Scientist: The target is a Gar1/Naf1 family protein from Heimdallarchaeum, and the site spans strands, loops and a little helix. Its sequence is: MSAPPIKKLGRFLHISDLGNLIIKSPDKLPKIGSAVVTEKMVHIGVVNDIFGPVKAPYVSVKLKEGAQEYLSPETILYSLQPKKKRKQKKKRFK

The binder, a nanobody numbered sequentially along its chain, starts as: QVQLQESGGGLVQPGGSLRLSCAASGSVSSIDVMGWYRQVPGKERELVATITTSGLTPFADSARGRFTISRGNAKNTVYLQMNNLKPEDTAVYYCWSLDLGYYPEDTWGQGTQVTVSS

Modelled complex:
């Protein structure tokens, strides 16, 4: 458990009208905010939404500018879990 | 606000060795992945190797057999030890980092030239 969690997302289904990359039902769901990379470690975007049927959800990836240059139907995508953030606390919880 | 500074490039004969260094500065606390890419003019940048705070990534290139990536004790520095260099290794080598904080963001260094020539 010493490596950051890397989750295979698979190939994308299509790019939405808003320019987001849509992935159907990966075996393991990423967290929103996860970085998305190709198998060549090219950073192409970030997971911004998970939607659709409970048993077969879709993952939406907000693409970086220029990211489509690195994408083809054969490209396999992976997510990197966000680093845990320590709370910087001088305040009490509500 | 991450800056990357490469050093260690130069001219070397075939069969020789070089060690590249890259130091990160600025907002470095959430950098999780660092690595090296190389680019021959007219070609796409290609992955050489990447390393996380926890170890090597599974996506390292076939050049791994001659090249070894490592990370310094402070984890803000990454090294590339290049052994048994060949003319085909001639390229600009770029340091790269990926910040996995609130908003994932990658940063590139300016590059350092490696030339392998008789």
């Amino acid at each position: 458990m010493s490596a950051p969690p890397i989750k295979k997302l698979g190939r994308f289904l299509h790019i939405s009208d808003l320019g987001n990359l849509i992935i159907k039902s990966p075996d393991k769901l990423p967290k929103i905010g996860s970085a998305v990379v190709t198998e060549k470690m090219v950073h192409i975007g970030v997971v911004n939404d998970i939607f659709g049927p409970v048993k077969a959800p879709y993952v939406s990836v907000k693409l970086k500018e220029g990211a489509q240059e690195y994408l083809s139907p054969e490209t396999i995508l992976y997510s990197l879990q966000p680093k845990k953030k320590r709370k910087q606390k001088k305040k009490r919880f509500k | 606000q991450v800056q990357l500074q490469e050093s260690g490039g130069g001219l070397v004969q075939p069969g020789g060795s070089l060690r590249l260094s890259c130091a990160a500065s600025g907002s470095v606390s959430s950098i999780d992945v660092m690595g090296w890419y190389r680019q021959v003019p007219g070609k796409e940048r290609e992955l050489v190797a990447t390393i996380t705070t926890s170890g090597l990534t599974p996506f390292a290139d076939s050049a791994r057999g001659r090249f070894t990536i490592s990370r310094g004790n402070a984890k803000n520095t990454v090294y590339l030890q290049m052994n048994n260099l060949k003319p085909e290794d001639t390229a600009v080598y770029y340091c790269w980092s990926l910040d996995l904080g609130y908003y994932p963001e990658d940063t590139w260094g300016q590059g350092t030239q490696v030339t392998v020539s008789s």

Colleague: The structures and outcomes we discuss are a model's predictions, plausible but unverified by measurement.

Scientist: What would you expect from threonine in place of the binder's Ser54, phenylalanine in place of Leu98 and leucine in place of Glu105?

Colleague: Probably much weaker binding. Originally, Ser54 rests against target Ala3 and Leu98 against target His43, which Glu105 only grazes. This candidate has no reliable pose, and no single substitution can be blamed.

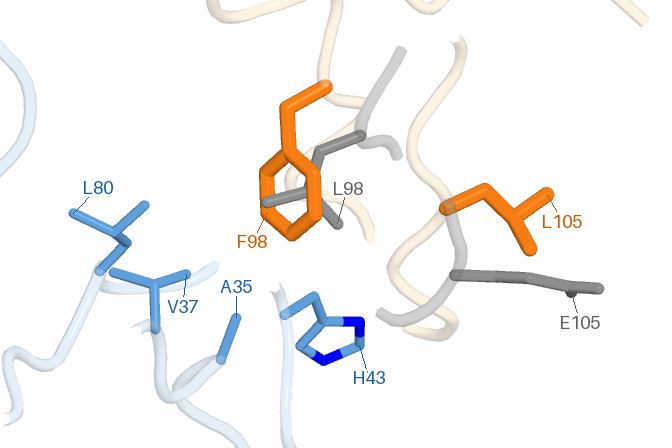
Phenylalanine in place of Leu98 and leucine in place of Glu105, old side chains gray and new orange, with target Ala35, Val37, His43 and Leu80 blue. Only one of the repeated predictions is pictured each time, with dashes for its possible hydrogen bonds; the text counts only contacts that most of the models share.

Scientist: Is serine in place of Thr52 an upgrade?

Colleague: No, a predicted downgrade. Removing a methyl group leaves the placement uncertain, which Thr52's faint contact with target Pro4 hardly explains.

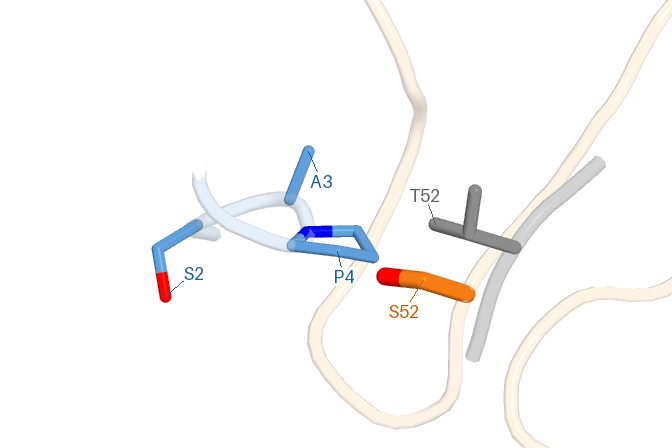
Serine in place of Thr52, with target Ser2, Ala3 and Pro4.

Scientist: Would tyrosine in place of Pro58 leave binding unaffected?

Colleague: No, predicted binding rises sharply, and this becomes the baseline. Proline lies against target Ile6, whereas tyrosine meets target Glu39, Lys40 and Met41, its broad ring plausibly suiting their long side chains. The pose shifts: binder Arg45 gains a backbone hydrogen bond to target Tyr70, Leu47 reaches target Val42, and Thr50 bonds to target Lys40's backbone. Binder Tyr37 loses its bond to target Met41, and Phe59 its packing against target Glu39 and Met41.

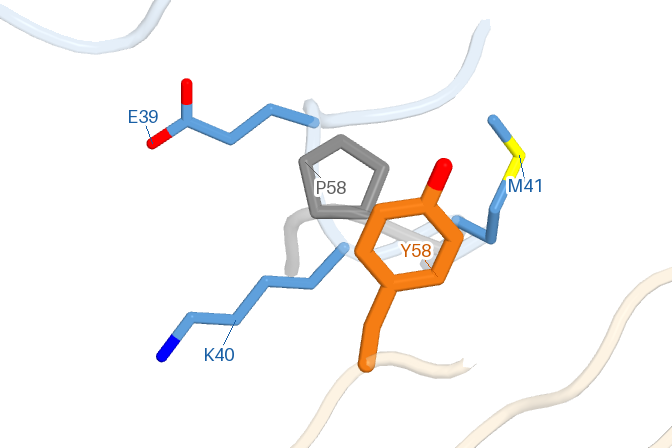
Tyrosine in place of Pro58, with target Glu39, Lys40 and Met41, the old binder overlaid on the new pose.

Scientist: What would alanine in place of Ser30, isoleucine in place of Thr50 and histidine in place of Leu100 do to binding?

Colleague: Probably weaken it greatly, with no clear pose. Isoleucine lacks the hydroxyl that bonds to target Lys40, and histidine may suit target Leu80 less than leucine does. Ser30 only brushes target Lys83 and Lys84, but any of the three could matter.

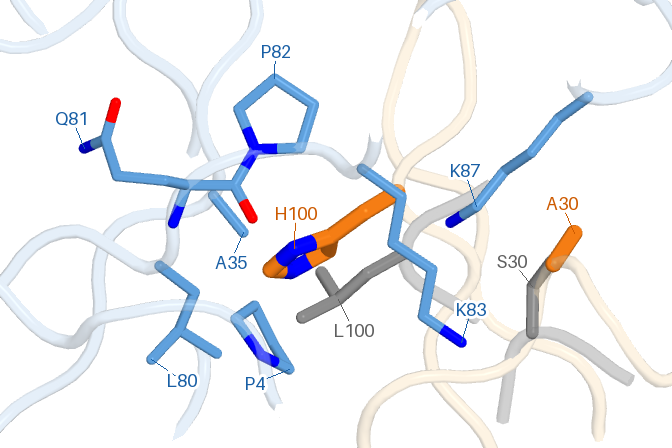
Histidine in place of Leu100 and alanine in place of Ser30, with target residues including Leu80 and Lys83.

Scientist: Is asparagine in place of Asp106 an improvement?

Colleague: No, a large predicted downgrade, without a dependable pose. Aspartate hydrogen-bonds to target His43 and forms a salt bridge with target Lys64. Asparagine is similarly sized but neutral, suggesting the charge matters.

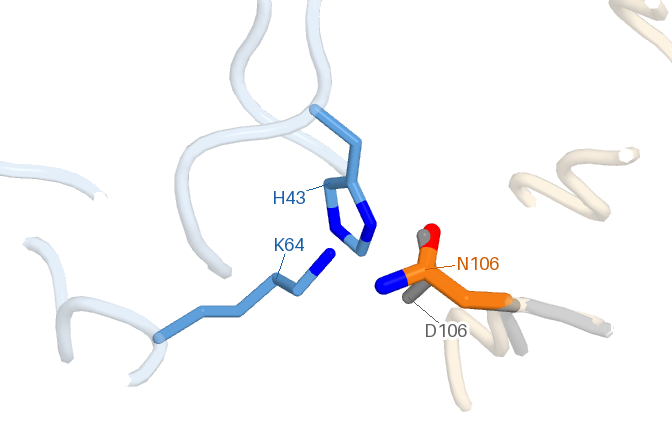
Asparagine in place of Asp106, overlaid on the earlier pose, with target His43 and Lys64.

Scientist: Is it true that aspartate in place of Ser30 leaves binding unchanged?

Colleague: No, predicted binding drops steeply. Serine skims target Lys83 and Lys84, so an acid might seem welcome, yet no convincing pose emerges. The contacts don't explain it.

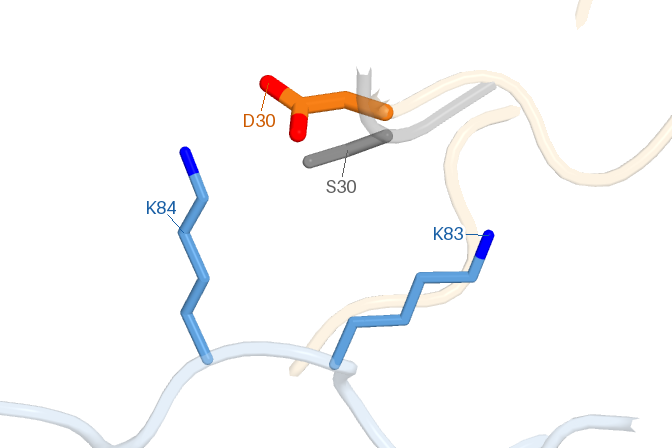
Aspartate in place of Ser30, overlaid on the earlier pose, with target Lys83 and Lys84.

Scientist: What do you expect from glutamate in place of Phe59?

Colleague: Probably far weaker binding, with the placement unresolved. Phe59 bonds to target Lys40 through its own backbone, as glutamate also could, so the ring may instead support the binder's local shape.

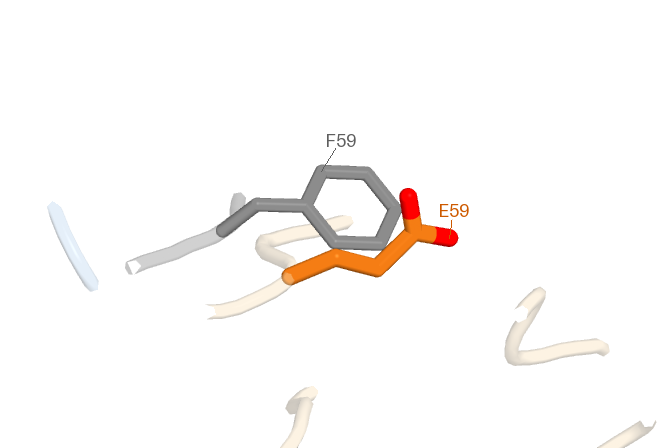
Glutamate in place of Phe59, with no target residue close enough to draw.

Scientist: Are arginine in place of Ser29, asparagine in place of Tyr58 and phenylalanine in place of Tyr102 an upgrade?

Colleague: No, a severe predicted downgrade, lacking a trustworthy pose. In the baseline, Ser29 grazes target Lys83 and Lys84, and Tyr102 leans on target Lys85 and Arg86. Losing Tyr58's ring is a plausible cause, though not isolated here.

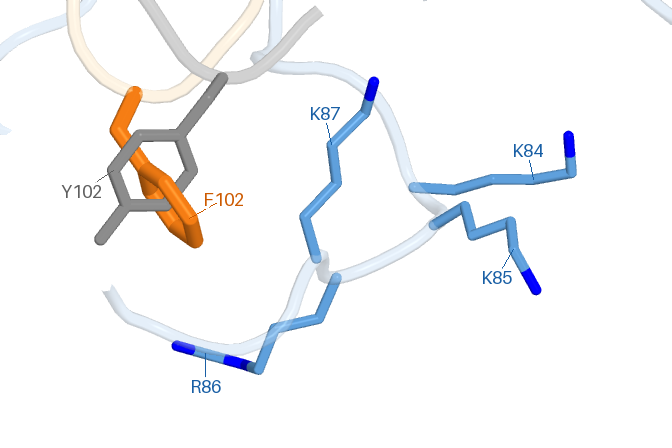
Phenylalanine in place of Tyr102, with target Lys84, Lys85, Arg86 and Lys87.

Scientist: Would serine in place of Val33, arginine in place of Thr50 and serine in place of Gly101 leave binding unaffected?

Colleague: No, modelled binding falls heavily, and the pose is uncertain. Val33 and Thr50 both touch target Met41, which probably prefers them to a small polar residue and a long charged one. Gly101's backbone bonds to target Lys83 and Lys84 might also suffer.

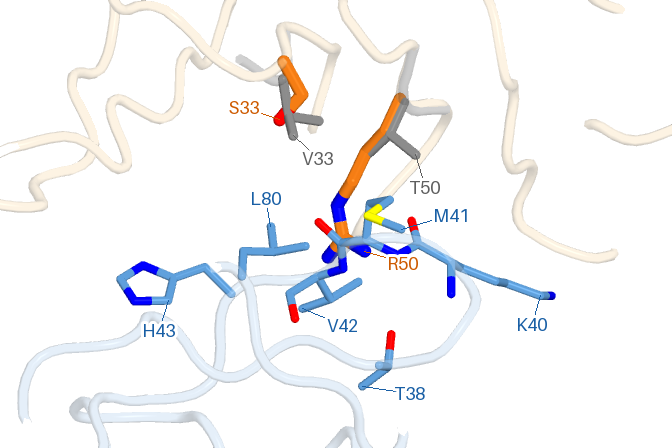
Arginine in place of Thr50 and serine in place of Val33, overlaid on the earlier pose, with target residues including Lys40 and Met41.

Scientist: What would tyrosine in place of Asp106 do to binding?

Colleague: Probably weaken it greatly, again without a credible pose. Like asparagine, tyrosine cannot form the salt bridge to target Lys64, and it may crowd target His43.

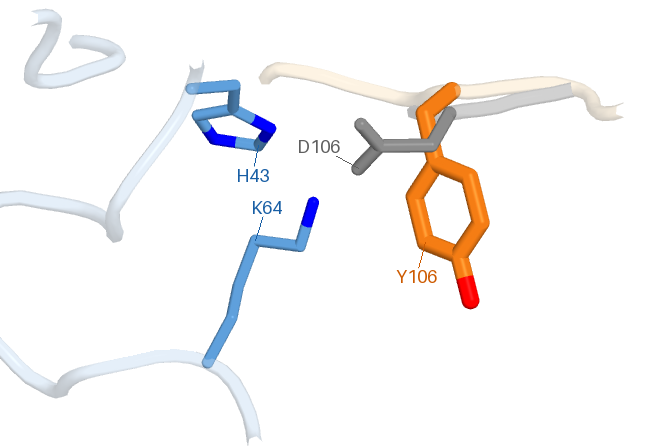
Tyrosine in place of Asp106, overlaid on the earlier pose, with target His43 and Lys64.

Scientist: Are tryptophan in place of Ser30, tryptophan in place of Phe59 and aspartate in place of Gly101 an upgrade?

Colleague: No, a large predicted downgrade. Trp30 finds no steady contact, while Trp59 keeps the backbone bond to target Lys40. Asp101 loses glycine's backbone bonds and only skims target Pro82, Lys83 and Lys85. Their effects can't be separated here.

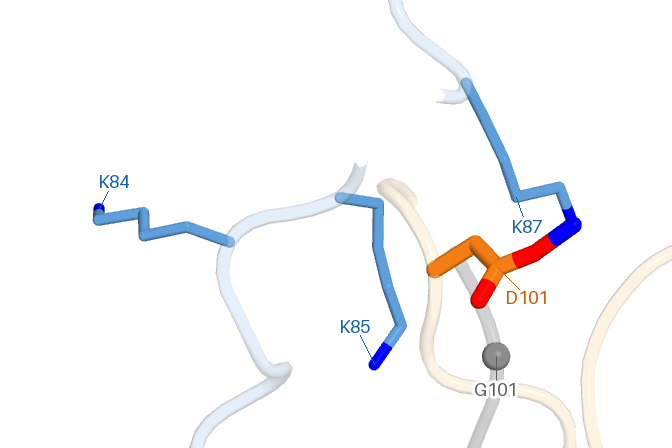
Aspartate in place of Gly101, with target Lys84, Lys85 and Lys87.

Scientist: Is binding unaffected by serine in place of Asp32?

Colleague: No, predicted binding rises, making this candidate the baseline. Aspartate's packing and salt bridge with target Lys83 give way to a glancing contact, so the contacts don't account for the gain.

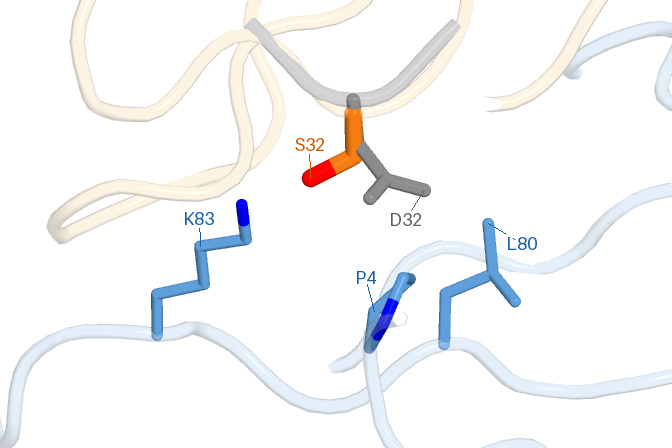
Serine in place of Asp32, with target Pro4, Leu80 and Lys83.

Scientist: What do you expect from asparagine in place of Tyr58 alone?

Colleague: Probably much weaker binding, with no reliable placement. Tyrosine lies against target Lys40 and Met41, and a short polar amide presumably cannot cover that surface.

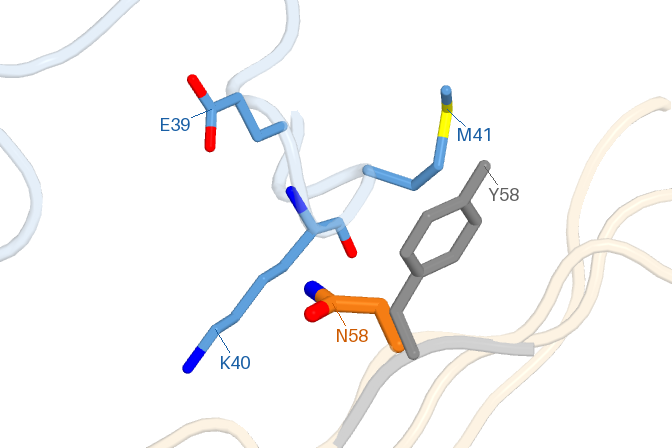
Asparagine in place of Tyr58, overlaid on the earlier pose, with target Glu39, Lys40 and Met41.

Scientist: Is aspartate in place of Gly101, by itself, an upgrade?

Colleague: No, more of a predicted sidegrade, so the baseline keeps glycine. A backbone bond to target Lys84 becomes light contact with target Lys83 and Lys84, suggesting that bond is dispensable here.

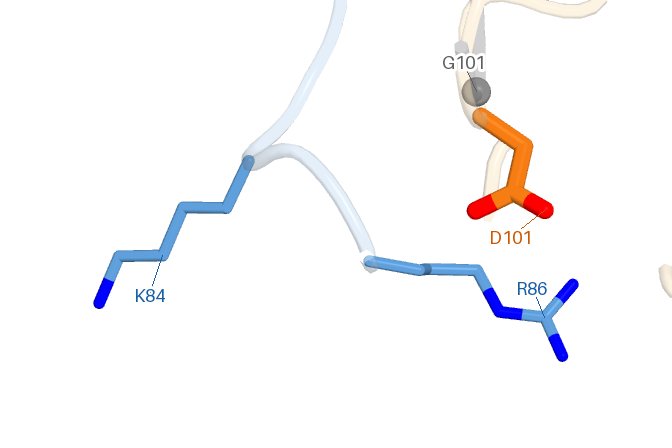
Aspartate in place of Gly101, with target Lys84 and Arg86.

Scientist: Would aspartate in place of Ser32, alanine in place of Leu100 and lysine in place of Gly101 leave binding unchanged?

Colleague: No, computed binding rises, and all three enter the baseline. Asp32 regains the salt bridge with target Lys83 and touches target Pro4. Ala100 still meets target Leu80, while Lys101 grazes target Gly33 and Pro82; both positions lose their backbone bonds. Binder Tyr102 moves from target Lys84 to target Lys31, Gly33 and Pro82. That repacking may help, but no substitution earns individual credit.

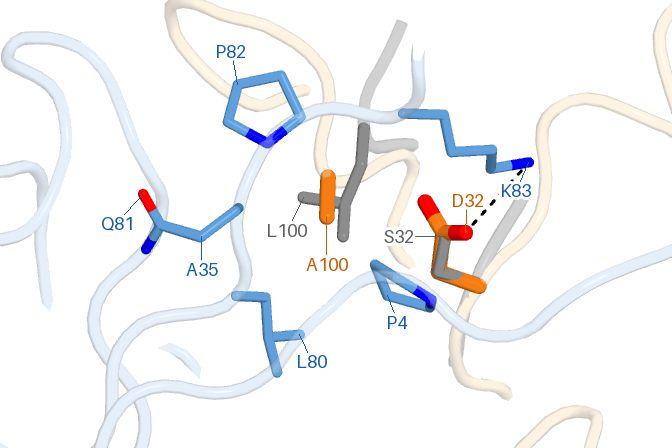
Alanine in place of Leu100 and aspartate in place of Ser32, with target residues including Pro4, Leu80 and Lys83.

Scientist: What would aspartate in place of Ser29 do to binding, if anything?

Colleague: Probably nothing, and the baseline stays. Serine has no lasting contact and aspartate merely brushes target Met1, consistent with a peripheral position.

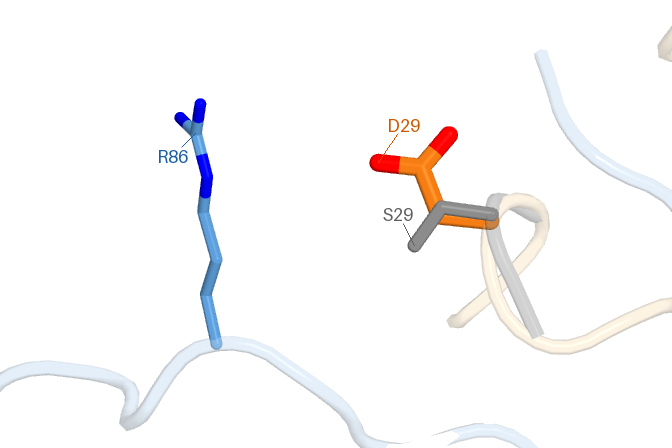
Aspartate in place of Ser29, with target Arg86.

Scientist: Are asparagine in place of Ser29, leucine in place of Phe59 and asparagine in place of Tyr103 an upgrade?

Colleague: No, a steep predicted downgrade, with the pose unresolved. Tyr103 lies against target Gly33 and Val46 and shares a backbone bond with that glycine. Losing its ring or Phe59's seems likelier to matter than changing peripheral Ser29, though none is isolated.

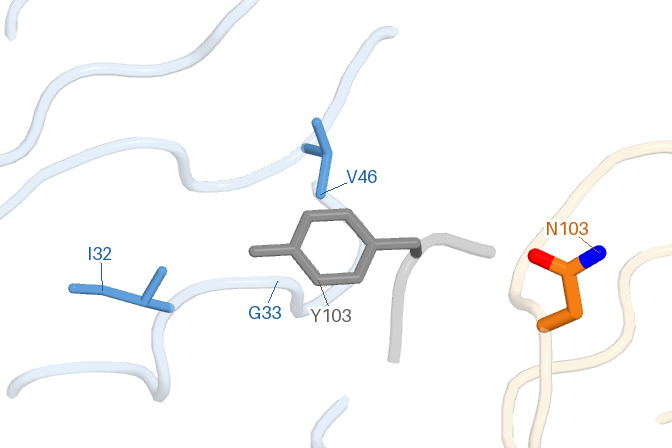
Asparagine in place of Tyr103, overlaid on the earlier pose, with target Ile32, Gly33 and Val46.

Scientist: Which candidate is best overall?

Colleague: The one differing from the start by Tyr58, Ala100 and Lys101. It is predicted to be far better, with a confidently modelled interface: QVQLQESGGGLVQPGGSLRLSCAASGSVSSIDVMGWYRQVPGKERELVATITTSGLTYFADSARGRFTISRGNAKNTVYLQMNNLKPEDTAVYYCWSLDAKYYPEDTWGQGTQVTVSS

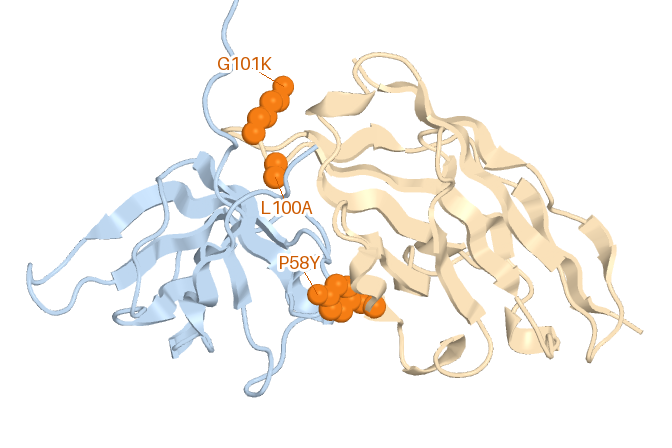
The final complex, target pale blue and binder pale orange, with side chains that differ from the start as orange spheres.

Scientist: What does this target want from a binder?

Colleague: The predictions favor tyrosine at binder position 58, covering target Glu39, Lys40 and Met41, and aspartate at 106, facing target His43 and Lys64. They also favor keeping binder Phe59 and Thr52. Less certainly, since those substitutions come in groups, they favor the binder's compact Val33 and Thr50 beside target Met41, nonpolar Ala100 against target Leu80, and aromatic Tyr103 over target Gly33 and Val46.

They argue against neutralizing binder Asp106, shrinking Tyr58 to a polar amide, or putting an acid at binder position 30 or 59. A nearby target lysine is not enough reason to add a negative charge.